# Designing a Minibinder Against an Actinomycete Antitoxin

The target is an antitoxin from Actinomycetes.

Target sequence: MSTLPLAEVRANLSKLIEQAVRTHERIEVTRQGRRAAVILSAEDFDSIMETLAILSDQQLLRELRDAEAEADNGETYSLDEVTEEMRAAGRLPR

Starting minibinder: VSARARARWRRSAARRAARRARRGGGPPDPEDIRISPTLYRLAVNLYEELAARGLEEEAEEVNLALLNPPDLQEAVREAYRLLREDEEEDR

All structures here are computed rather than measured, and every effect on binding is a prediction from how a model judges the interface.

## The binder's central loop, second helix and fourth helix

Q: What does P30I+T38F+L39Y do to the starting design?

A: Predicted binding is weaker. These changes put larger, hydrophobic side chains in the loop and second helix, but neither version settles into a reliable pose, so contacts cannot explain the result. The start remains the working design.

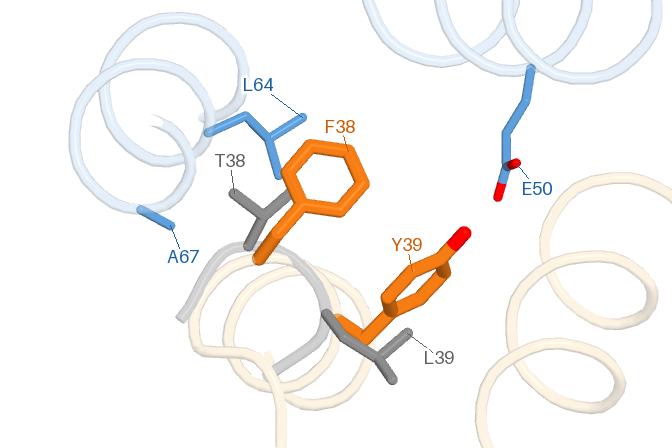
T38F and L39Y appear near target E50, L64 and A67, old binder overlaid on the new pose, with old side chains gray, new ones orange and target residues blue. These views use one predicted model apiece and draw its polar contacts as dashes; the discussion ignores those that don't recur across predictions.

Q: How does Y80E, an acid in the fourth helix, fare?

A: Predicted binding is about the same. The binder's placement stays uncertain, so we learn little about this position, and Y80 stays.

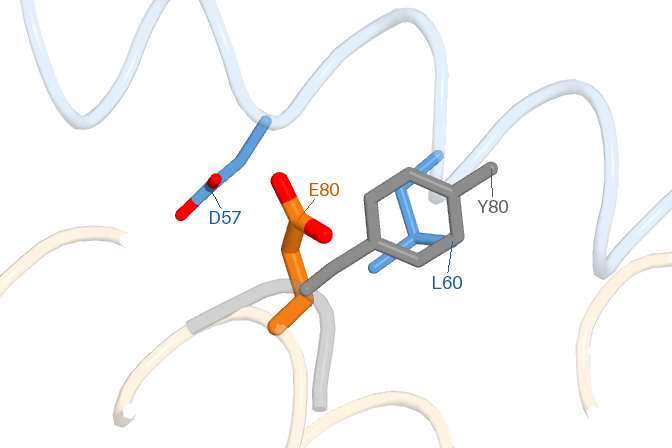
Y80E is shown with target D57 and L60.

Q: And R84A, one turn along?

A: It is expected to make no real difference. There is still no dependable pose in which to judge the arginine, and the change is dropped.

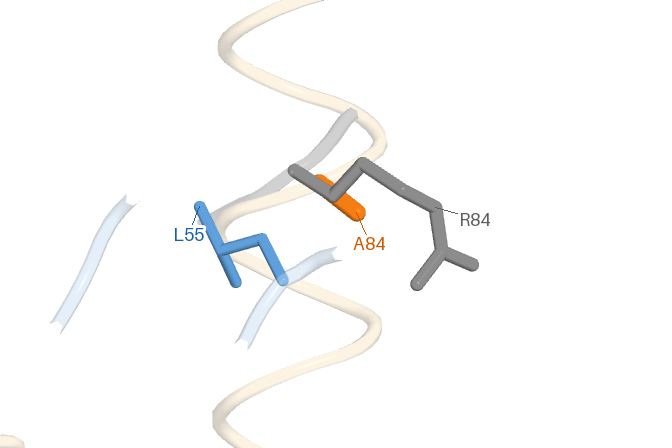
R84A is shown near target L55, old binder overlaid on the new pose.

Q: What comes of I33L, in the loop?

A: Predicted binding is stronger, and this becomes the working design. A credible pose emerges, with binder L33 resting against target L79 and their backbones hydrogen bonded. Isoleucine could make that bond too, so the contacts leave the reason open. Perhaps moving the branch away from the backbone eases the loop into place.

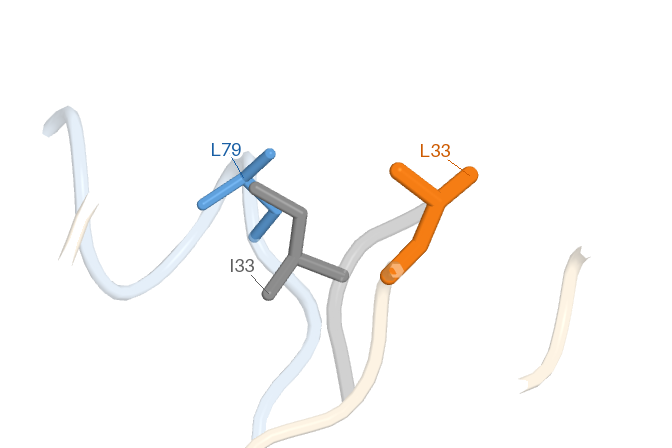
I33L is shown beside target L79, old binder overlaid on the new pose.

Q: What happens with Y80R?

A: It is expected to help, and is kept. The tyrosine lay against target L55 and L60, hydrogen bonding to the L55 backbone. Arginine still touches L60 and forms a salt bridge with target D57, probably suiting a spot where an acid borders a hydrophobic patch. Elsewhere, binder R11 pairs with target D46, binder L67 meets target P93, and binder R77 meets target I54.

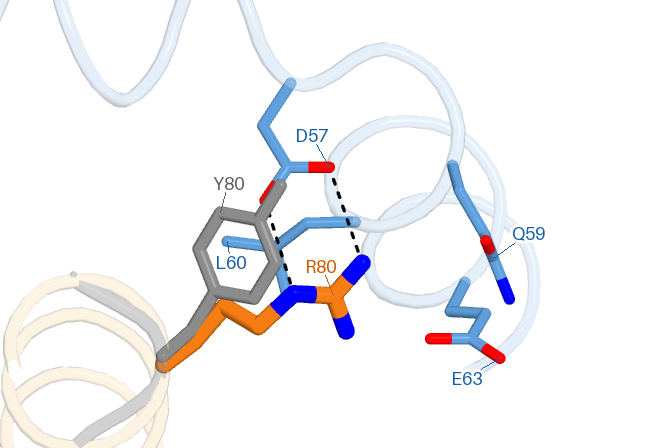
Y80R is shown among target D57, Q59, L60 and E63, old binder overlaid on the new pose.

Q: Does R77I, on the same helix, matter?

A: Predicted binding holds about level. Binder R77 bridges to target E50 while touching I54 and L64; isoleucine gives up the charge pair but packs against all of them. Hydrophobic contact may make up the difference. The working design keeps R77.

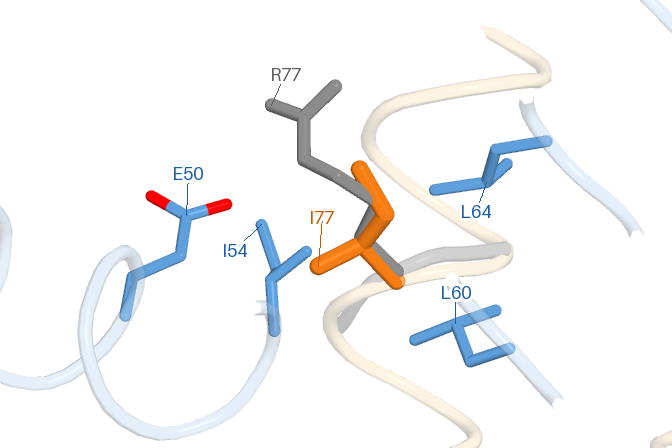
R77I is shown with target E50, I54, L60 and L64.

## The third helix and the first

Q: What is the effect of L66Q, in the third helix?

A: This change is expected to hurt. Leucine sat against target M86, whereas glutamine finds no lasting partner, plausibly because a polar amide suits methionine poorly. The pose shifts: binder Y40 reaches target L79 and T83, but binder I35 leaves target V82 and the R11 salt bridge breaks. L66 stays.

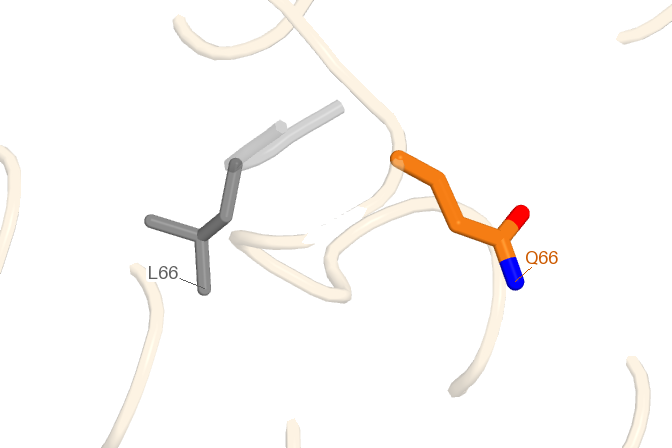
L66Q is shown with the old binder overlaid on the new pose and no target residue near enough to draw.

Q: What about L66F?

A: Predicted binding is much weaker, and the change is discarded. Phenylalanine touches target V82 as well as M86, yet the contacts that R11, L67 and R77 gained with Y80R disappear. The ring may be too bulky, improving local contact at the expense of the wider fit.

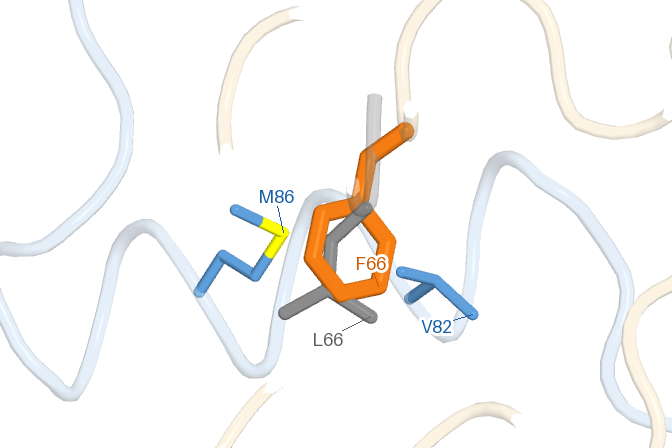
L66F is shown against target V82 and M86.

Q: Where does R11Y+N63L+L67S take the design?

A: To far weaker predicted binding, so none of it carries forward. Binder R11 paired with target D46. Binder N63 touched target M86, R91 and P93 and hydrogen bonded to the R91 backbone, while binder L67 packed against target M86, L92 and P93. No replacement holds a steady contact, and the pose moves. Charge, hydrogen bonding and packing vanish together, so we cannot apportion the blame.

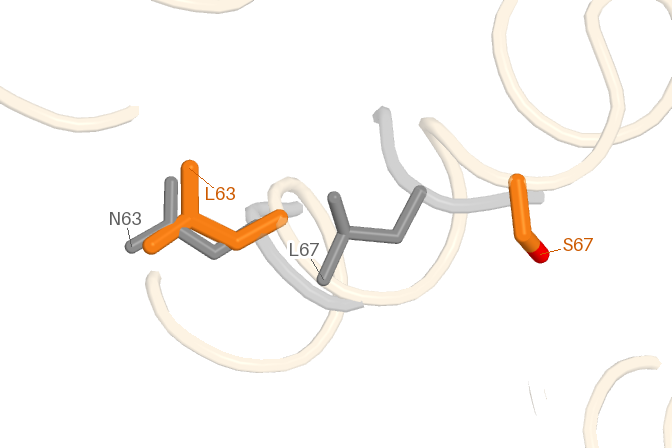
N63L and L67S are shown with the old binder overlaid on the new pose and no target residue within drawing range.

## Around the central loop

Q: How does L33Q+S36P+V44T turn out?

A: Predicted binding strengthens, giving a new working design. Binder Q33 keeps leucine's packing and backbone bond with target L79. Binder P36 stays against target A67 and E70, without serine's hydrogen bond to E70. Binder T44 touches target R91 as valine did, and adds a hydrogen bond. Binder I35 also reaches target L79, while L67 loses target P93. Proline may stiffen the loop, and a hydroxyl suits arginine, but no single change can take the credit.

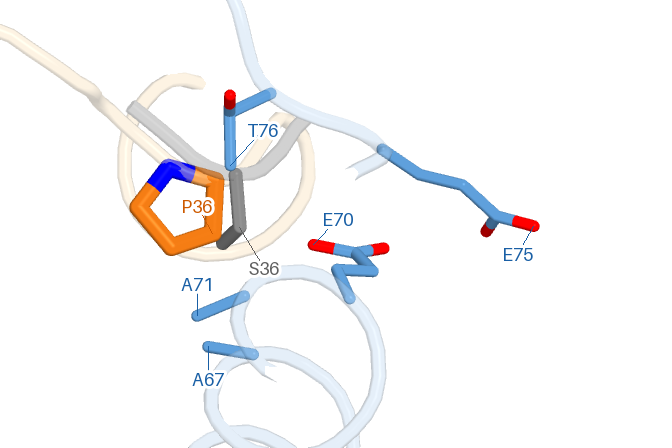
S36P is shown with target A67, E70, A71, E75 and T76.

Q: What follows from G26R+I35V+R84A?

A: The set is expected to hurt and is left behind. Binder position 26 makes no steady contact either way. The shorter V35 keeps its backbone bond with target Y77 and its packing on V82, but lets go of L79. A84 loses arginine's salt bridge to target D57. Either loss could contribute, despite new packing by binder Y40 and L66.

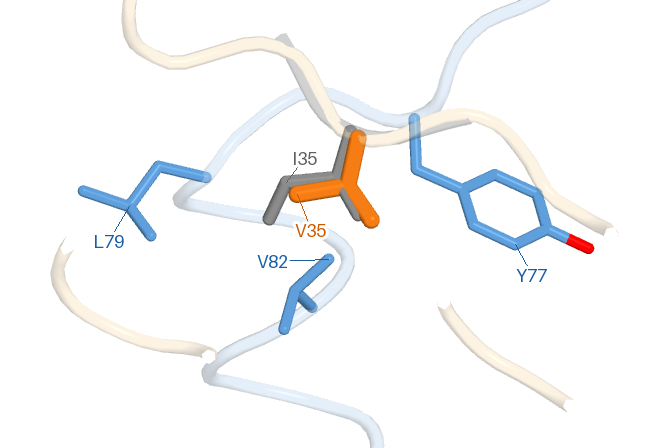
I35V is shown beside target Y77, L79 and V82.

## Along the target's acidic stretch

Q: What does S12R, in the first helix, do?

A: Predicted binding is essentially unchanged, so S12 stays. Serine had no steady partner, and arginine forms a salt bridge with target E50. Exposed charge pairs compete with water, which may be why this one adds so little.

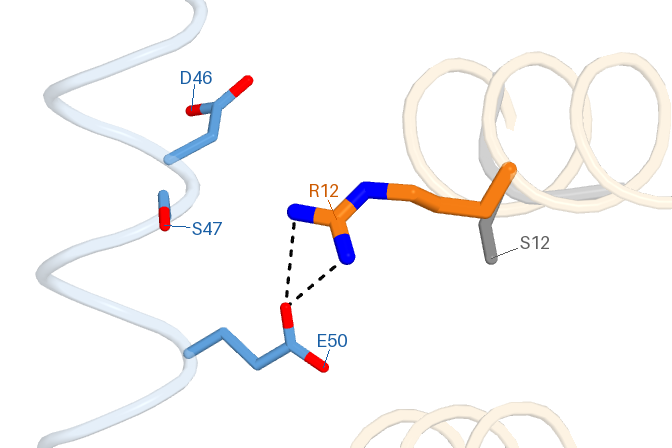
S12R is shown near target D46, S47 and E50.

Q: How about R84Y?

A: Predicted binding weakens, and R84 is retained. Tyrosine offers target D57 a hydrogen bond in place of arginine's salt bridge and packing, suggesting that the charge matters. Binder R11 and R77 also lose their contacts with target D46 and I54, respectively.

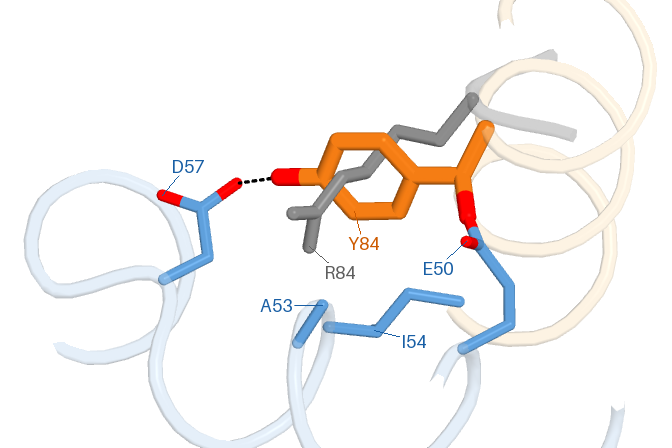
R84Y is shown with target E50, A53, I54 and D57, old binder overlaid on the new pose.

Q: What results from L42N, in the second helix?

A: It is expected to hurt, so L42 remains. Leucine packed against target E63, and asparagine hydrogen bonds to it instead. Even with binder L39 and Y40 gaining contacts, the bond apparently fails to repay the lost nonpolar packing.

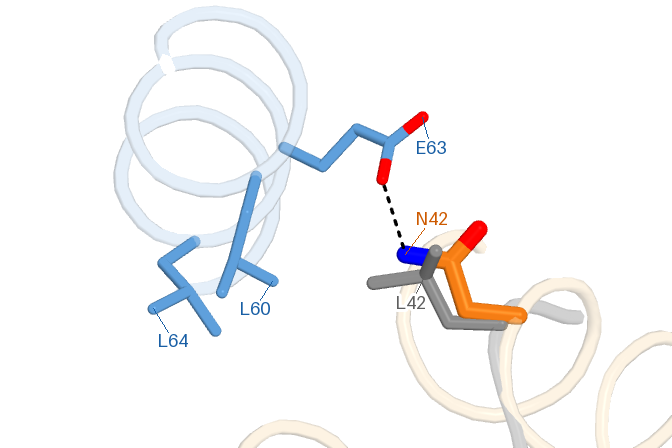
L42N is shown with target L60, E63 and L64.

## The third and fourth helices

Q: What does L66P bring?

A: Stronger predicted binding, and it joins the working design. Proline touches target M86, as leucine did. Binder L39 now meets target A67 and binder Y40 meets target E85 and M86, while binder Y47 leaves target R91 and N63 leaves M86. Proline often disrupts helices, but alongside glutamine and phenylalanine this result suggests a site that prefers something compact and nonpolar.

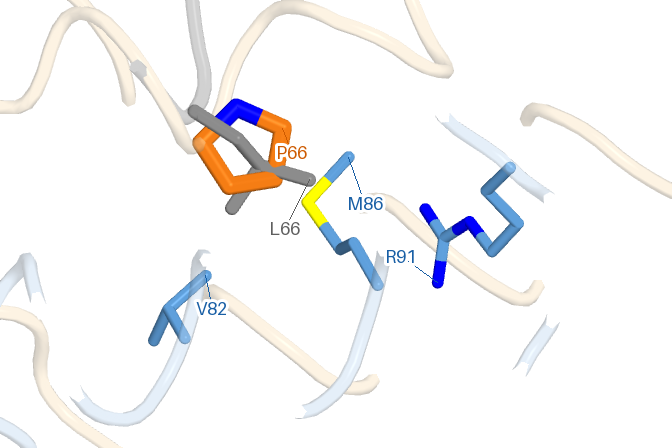
L66P is shown near target V82, M86 and R91.

Q: With P66 in place, how does R84Y fare?

A: Again predicted binding is weaker. The salt bridge to target D57 goes, and this time tyrosine makes no steady contact, reinforcing the case for a positive charge. R84 stays.

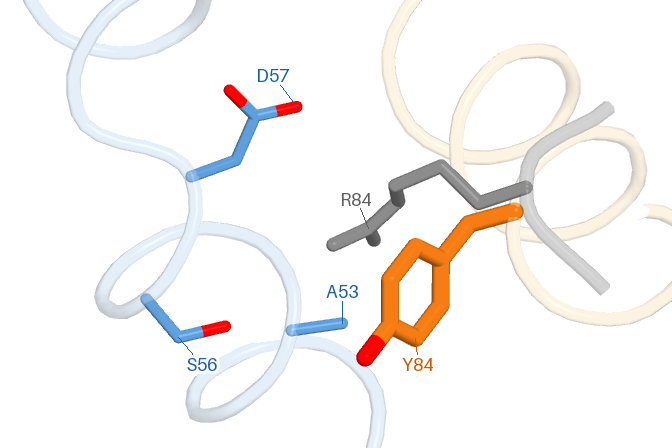
R84Y is shown with target A53, S56 and D57.

## The whole interface

The best design carries I33Q+S36P+V44T+L66P+Y80R. Its modelled interface is confident, and its predicted binding is far stronger than the start's.

Final sequence: VSARARARWRRSAARRAARRARRGGGPPDPEDQRIPPTLYRLATNLYEELAARGLEEEAEEVNLAPLNPPDLQEAVREARRLLREDEEEDR

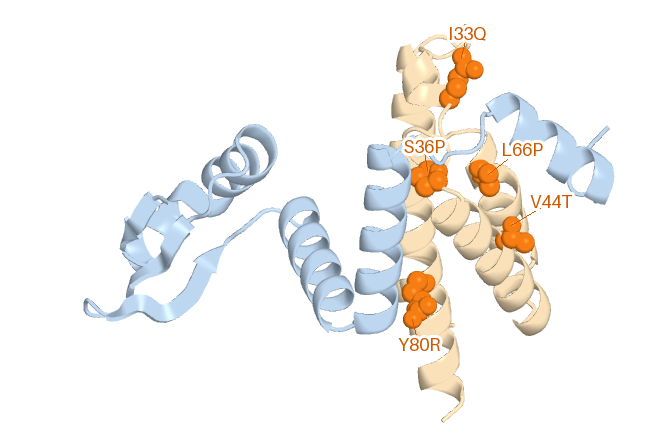
The final complex shows the target in pale blue and the binder in pale orange, with side chains that differ from the start as orange spheres.

The predictions favor a binder loop that pairs backbones with the target, Q33 with target L79 and I35 with target Y77. Leucine or glutamine serves at 33, and isoleucine at 35 reaches target L79 and V82. Binder P36 and T38 meet target A67 and E70, Y40 covers target Y77, V82, E85 and M86, and nonpolar L42 rests on target E63.

Near the target's tail, they favor compact P66 and hydrophobic L67 against target M86, with polar T44 and N63 bonding to target R91, though those at 44, 63 and 67 are tested only in combination.

Along the acidic stretch, they favor arginines at binder 80 and 84 facing target D57. Binder R11 and R41 also pair with target D46 and E63, whereas added charge toward target E50 appears optional.

They disfavor glutamine or a bulky ring at 66, asparagine at 42, tyrosine at 84, and stripping the contacts of 11, 63 and 67 together.